A binder for this site on the bacterial co-chaperonin GroES faces a mixed chemical problem. It must cover exposed hydrophobic side chains, accommodate the charged groups among them, and find hydrogen-bond partners for the open edge of a β-strand. Every structure and binding effect described here is computed rather than measured.

The target sequence is: MKIQPLGDRVVVKPIEQESKTKSGIIIPDTVEKEKPEQAEVLAVGPGKMLENGQRQIMEVQVGQKVMFKKWAPDEVEIDKQKYLIIKSEDVIAIVE

The starting nanobody is: QVQLQESGGGLVQAGGSLRLSCAASGSFDIPLIMGWYRQAPGKLRELVAAILKSGSTTYADSVKGRFTISRDNAKNTVYLQMNSLKAEDTAVYYCNAWVGRTGYVEQYWGQGTQVTVSS

The two are predicted to dock like this:
Amino acid sequence: MKIQPLGDRVVVKPIEQESKTKSGIIIPDTVEKEKPEQAEVLAVGPGKMLENGQRQIMEVQVGQKVMFKKWAPDEVEIDKQKYLIIKSEDVIAIVE
Amino acid sequence: QVQLQESGGGLVQAGGSLRLSCAASGSFDIPLIMGWYRQAPGKLRELVAAILKSGSTTYADSVKGRFTISRDNAKNTVYLQMNSLKAEDTAVYYCNAWVGRTGYVEQYWGQGTQVTVSS
Repeated sequence: MKIQPLGDRVVVKPIEQESKTKSGIIIPDTVEKEKPEQAEVLAVGPGKMLENGQRQIMEVQVGQKVMFKKWAPDEVEIDKQKYLIIKSEDVIAIVE
Repeated sequence: QVQLQESGGGLVQAGGSLRLSCAASGSFDIPLIMGWYRQAPGKLRELVAAILKSGSTTYADSVKGRFTISRDNAKNTVYLQMNSLKAEDTAVYYCNAWVGRTGYVEQYWGQGTQVTVSS
């Protein structure tokens, strides 16, 4: 299978966040919080075509770890694994 | 063209251990994701474990605590250490990889290696 993101889309593999249930403690989520989710970049689109005829410069690169807004992504399931397709504007930060 | 070659399968008694290896070869960069799937006769193929180039791992619930995935990025090789094996672990184990290309990512599969756990 081949995945080619269009425009400013970025294909990422989400990094599982570990639950603290090993000790049997499940913290009730009384915080509305929103934690930015993390993922590793698998593919980067060519950028949007701008009105001046140039392509948007994509700020992320394949292999980088990024943080993004948890409600932004479209989920895709391939062979029982989840992948995300997100817009470049919904990427918050590159994590080293 | 990327090729994935599994090794290390075989027959083992319940409670025993096996270590699978899969080497990726061909002209390409380091695979972004490597992992293992398995399929028993008459069942759907299922994810066993996956590991990102960064070292981040994912495991199926049925193997957590018993199996450990690791990779050697210099050799483009993924390993699956399988401990405390059970009869239900009997399956063909397939290596899987996602390889980055300019503007896309592409998936590859190995031919599979048989793991048989006798009770």

Numbering runs sequentially along each chain, without an antibody scheme. In the binder's CDR3 loop, V105 and Q107 pair backbone to backbone with target I3 and M1, while W98 covers a hydrophobic patch. CDR1 lies over target L42, CDR2 meets target E40, and the framework touches target D79 and Q81. Each variant is compared with the working design, the best one so far, and its swaps are kept only if it improves on that design.

## G103E

The swap G103E sharply reduces predicted binding. The glycine only grazes target I3, Q4, P5 and V44, and with glutamate there the binder has no reliable placement. The loop may lack room for a side chain, or need glycine's backbone flexibility.

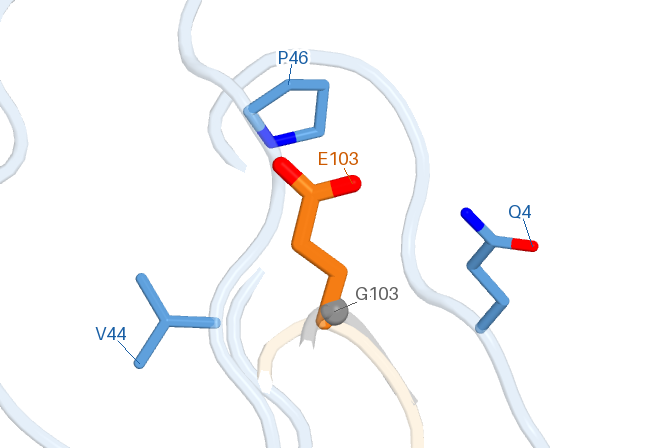
G103E is shown near target Q4, V44 and P46, with the old residue gray, the new one orange and the target's residues blue. Each close-up shows one of several predicted models, with close polar atoms joined by dashes; only those that persist from model to model count as bonds in the text.

## L32F, T58S, Y104D

With L32F, T58S and Y104D, the nanobody is predicted to bind far more weakly. Originally, L32 rests against target L42 and V62, T58 skims target E16, and Y104 lies along target K2 and Q4. Lost aromatic packing is one possible cause, but the new contacts are uncertain.

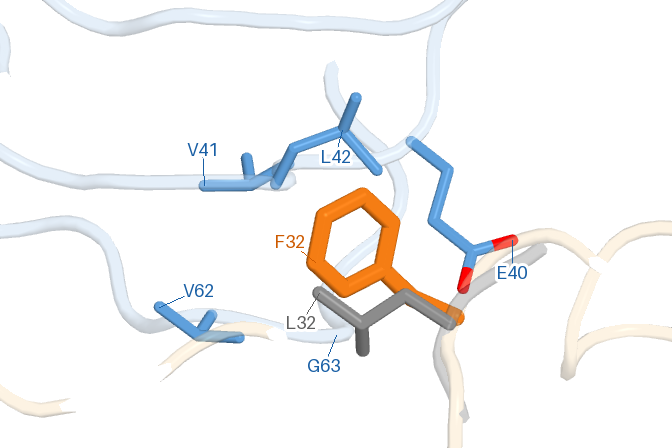
L32F is overlaid on the earlier pose beside target E40, L42 and V62.

## W98L, G103Q, V105W

Combining W98L, G103Q and V105W makes binding much less likely, by the model. W98 covers target M1, I3, I78 and Y83 and hydrogen-bonds to that tyrosine, which a leucine side chain cannot do. Tryptophan may also overfill valine's place against target L42 and A43, and losing the glycine could suffice by itself.

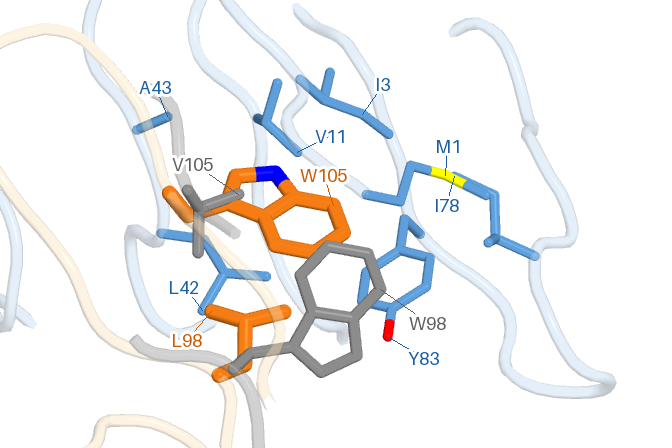
V105W and W98L appear with target I3, L42, A43 and Y83.

## I33R, S54R, G103R

The swaps I33R, S54R and G103R are predicted to diminish binding severely. I33 touches target K13 and L42, so arginine there might be repelled by the lysine. The variant also replaces the glycine and the serine that hydrogen-bonds to target E40, so the cause stays open.

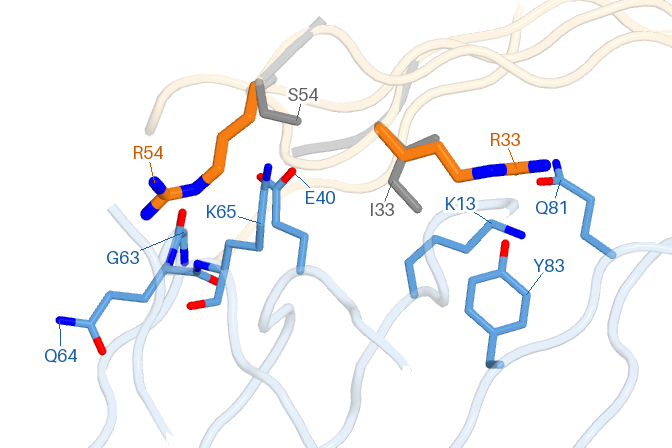
I33R and S54R are superimposed on the earlier pose near target K13, E40 and K65.

## K53D, S56L, G103N

Predicted binding falls steeply with K53D, S56L and G103N. K53 lightly touches target E40, and S56 sits against target I15. Aspartate would bring like charges together, although the missing glycine is another plausible explanation.

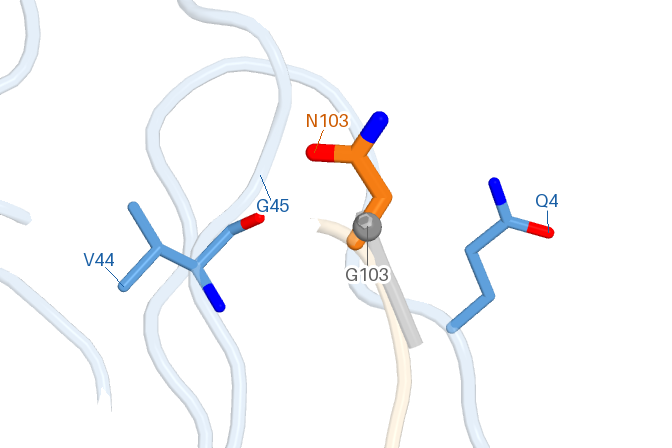
G103N is drawn with target Q4, V44 and G45.

## L32F, A50L, W98V

The variant carrying L32F, A50L and W98V is predicted to bind more weakly. F32 keeps leucine's contacts with target L42 and V62, and L50 just reaches target K13 and Q81. V98 gives up tryptophan's broad packing and hydrogen bond, merely brushing target L42, Q81 and Y83.

Nearby, binder Y37 loses its hold on target D79, and binder L47 leaves target Q81. New hydrogen bonds from binder N96 and Q107 apparently do not compensate. The smaller residue at 98 is the likeliest cause, though it is not tested alone.

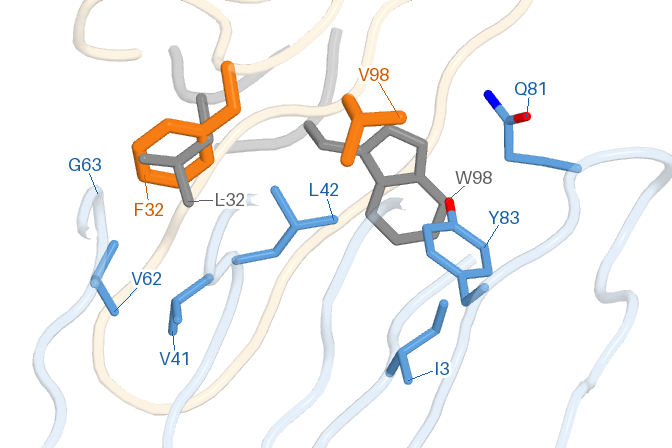
W98V and L32F are shown among target I3, L42, V62 and Y83.

## S56I, V105T, E106D

Together, S56I, V105T and E106D greatly reduce predicted binding. Threonine resembles valine in shape but would bring a hydroxyl against nonpolar target L42 and A43. Without a dependable structure, that cost cannot be separated from the swaps beside target I15 (position 56) and target M1 and K2 (position 106).

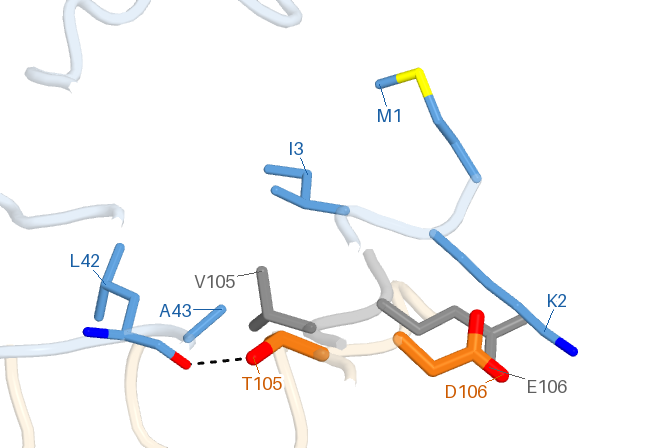
V105T and E106D appear beside target M1, K2, I3, L42 and A43.

## I33Q

On its own, I33Q is predicted to boost binding. Isoleucine lies against target K13 and L42, whereas glutamine hydrogen-bonds to target K13 and Y83. A neutral amide seems to suit this polar rim of the hydrophobic patch better than a hydrocarbon does. Q33 enters the working design.

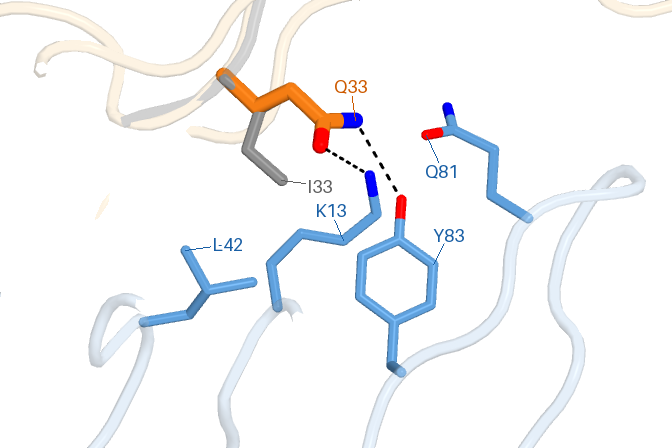
I33Q is shown with target K13, L42, Q81 and Y83.

## L32I, L52F, G103D

By the model, L32I, L52F and G103D leave the nanobody far less likely to bind. L32 fits against target L42 and V62, and L52 against target K13 and E40. Reshaping them may spoil that fit, but an acidic residue at 103 has already proved costly alone.

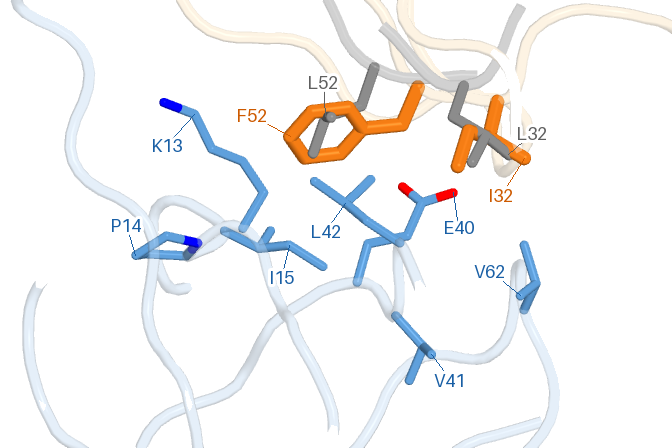
L32I and L52F are drawn near target K13, E40, L42 and V62.

## L52K

The single swap L52K is predicted to weaken binding greatly. Leucine probably rests on the hydrocarbon stems of target K13 and E40. Lysine could in principle pair with the glutamate, yet no convincing complex emerges, perhaps because its charge would be partly buried beside the target's lysine.

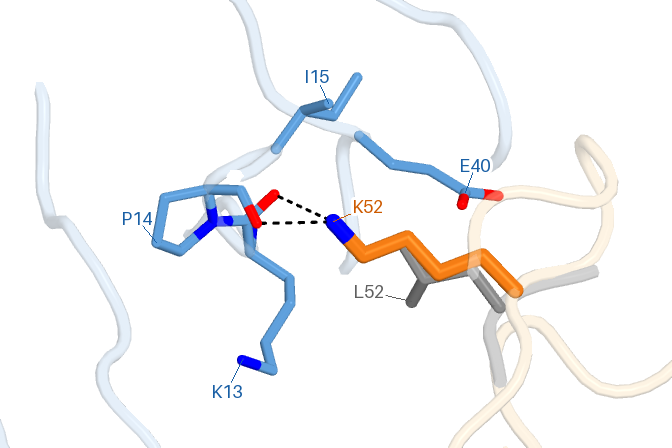
L52K appears with target K13, P14, I15 and E40.

## S54H, G103F, E106Y

Predicted binding is much reduced by S54H, G103F and E106Y. All three add bulk, at the hydrogen bond to target E40 and at two glancing contacts with the target's N-terminal segment. Crowding at 103 would be consistent with the earlier swaps there.

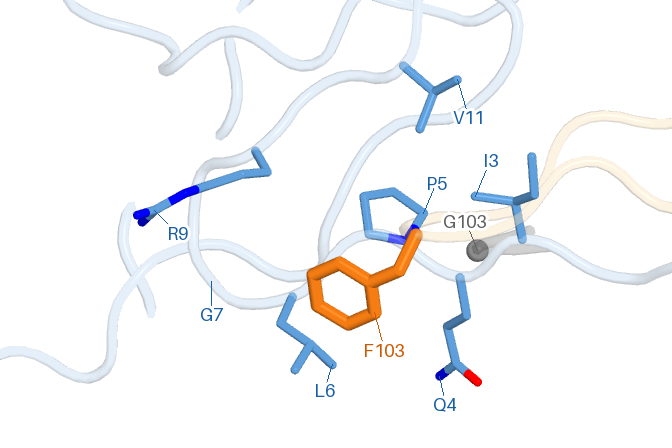
G103F is laid onto the earlier pose near target I3, Q4 and P5.

## A50Y, Y104F, E106D

A variant with A50Y, Y104F and E106D is predicted to bind much more weakly. Tyrosine may not fit where alanine just reaches target Q81. The other swaps, both near target K2, are conservative, but neither can be ruled out as a cause.

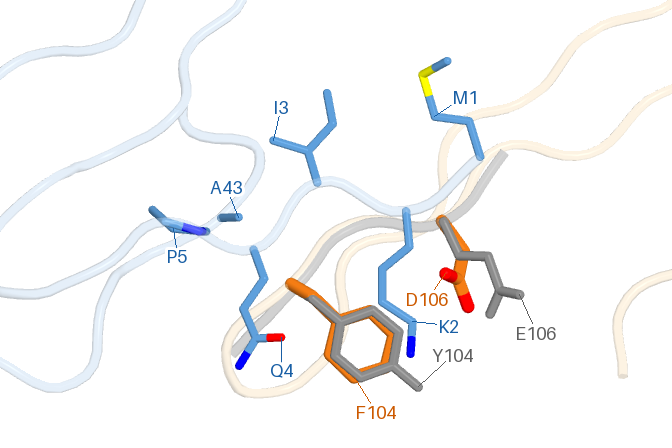
Y104F and E106D are shown along target M1, K2, I3 and Q4.

## Q33Y, L52G, Q107E

Introducing Q33Y, L52G and Q107E strongly diminishes predicted binding. The binder loses the amide that bonds to target K13 and Y83, along with the leucine that covers target K13 and E40. Glutamate at 107 may also repel target D79, glutamine's former hydrogen-bond partner.

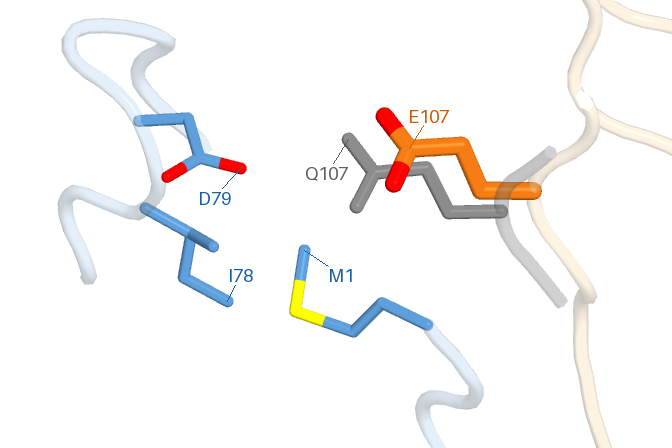
Q107E is drawn beside target M1, I78 and D79.

## W98Y

With W98Y alone, the model finds binding far less likely. Tyrosine is also aromatic and can donate a hydrogen bond, yet the binder has no well-defined position. Spanning target M1, I3, I78 and Y83 apparently depends on the size and geometry of tryptophan's double ring.

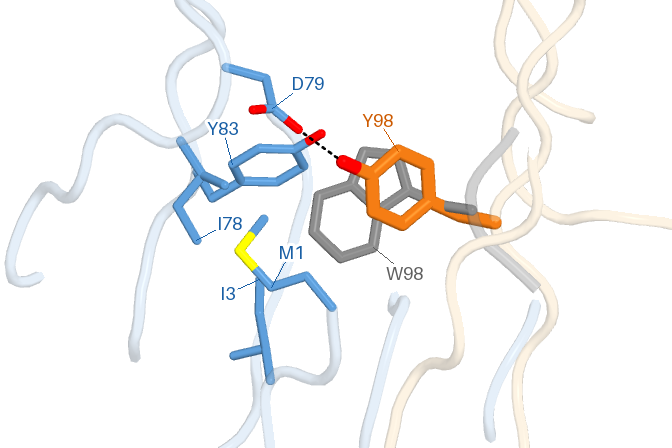
W98Y appears among target M1, I3, I78, D79 and Y83.

## S56W, V105I, Q107L

With S56W, V105I and Q107L, the nanobody is predicted to bind more tightly. W56 extends serine's contact with target I15 to target E16. I105 keeps valine's backbone bond and its packing against target L42 and A43, and now also leans on target I3. L107 retains the backbone bond to target M1 but loses its packing there and its hydrogen bond to target D79.

Binder Q33 also gains a hydrogen bond to target Q81. Broader packing plausibly outweighs the losses, though no single swap can be credited. All three join the working design.

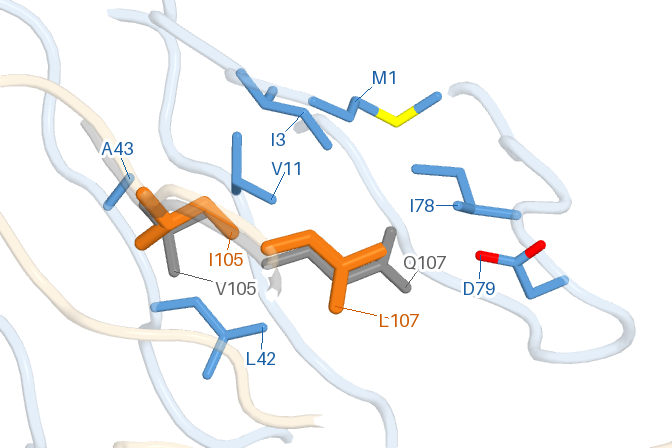
V105I and Q107L are shown with target M1, I3, L42, A43 and D79.

## L52F, W98Y, Y104G

Predicted binding drops sharply with L52F, W98Y and Y104G. W98Y is already unfavorable alone, and glycine removes the ring lying along target K2 and Q4. Any effect of phenylalanine beside target K13 and E40 is obscured.

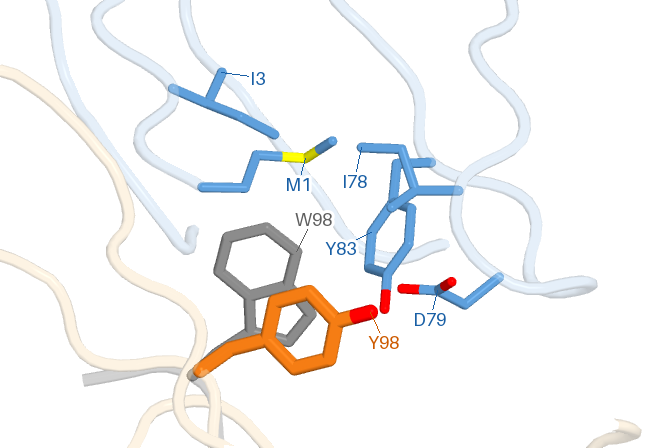
W98Y is overlaid on the earlier pose with target M1, I3, I78 and Y83.

## I30R, K53L, R101Y

Predicted binding is improved by I30R, K53L and R101Y. Where isoleucine has no lasting contact, R30 hydrogen-bonds to the backbone of target V62. Position 53 goes from grazing target E40 to bonding with it through the backbone, and binder S54 adds a backbone bond to the same residue. This suggests that CDR2 settles more closely around the glutamate.

Neither residue at 101 touches the target consistently, so contacts do not explain any effect there. All three swaps are kept.

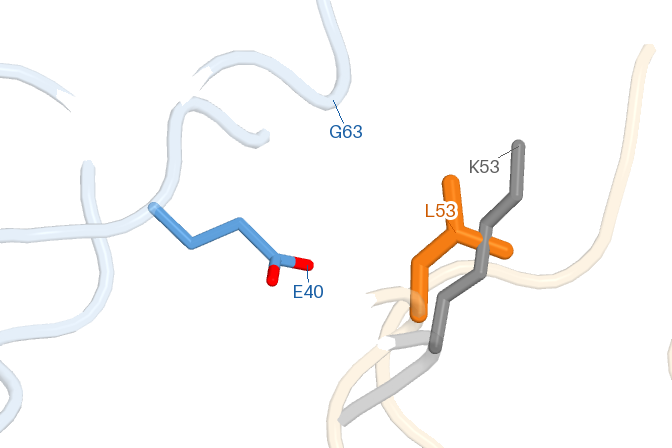
K53L is drawn near target E40 and G63.

## What the target asks of a binder

The best design carries I30R, I33Q, K53L, S56W, R101Y, V105I and Q107L. It is predicted to bind far more tightly than the starting nanobody, with a confidently modelled interface.

Its sequence is: QVQLQESGGGLVQAGGSLRLSCAASGSFDRPLQMGWYRQAPGKLRELVAAILLSGWTTYADSVKGRFTISRDNAKNTVYLQMNSLKAEDTAVYYCNAWVGYTGYIELYWGQGTQVTVSS

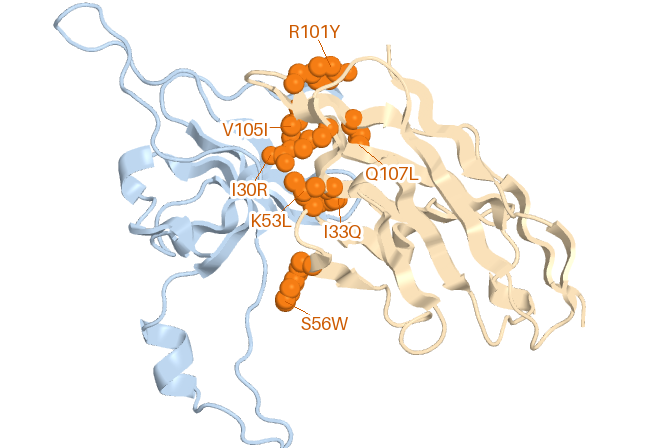
The final complex shows the target in pale blue and the binder in pale orange, with side chains that differ from the start as orange spheres.

The predictions favor a CDR3 that pairs with the backbone of target I3 and M1 through positions 105 and 107. Around that pairing they favor tryptophan at 98 over the hydrophobic patch, glycine at 103, and a branched aliphatic residue at 105 against target L42 and A43. Binder L32, L52, W56 and Y104 extend the packing.

At the rim, the modelled preference is for hydrogen bonds. In the final complex, binder Q33 meets target Q81 and Y83, framework Y37 meets target D79 and Q81, and binder R30 reaches the backbone of target V62. Binder S54 and the adjoining backbone hold target E40.

The clearest things to avoid, each tested alone, are glutamate at 103, lysine at 52 and tyrosine at 98. Combined swaps also argue, less firmly, against any other side chain at 103, small residues at 98, polar or oversized residues at 105, and acids facing target E40 or D79.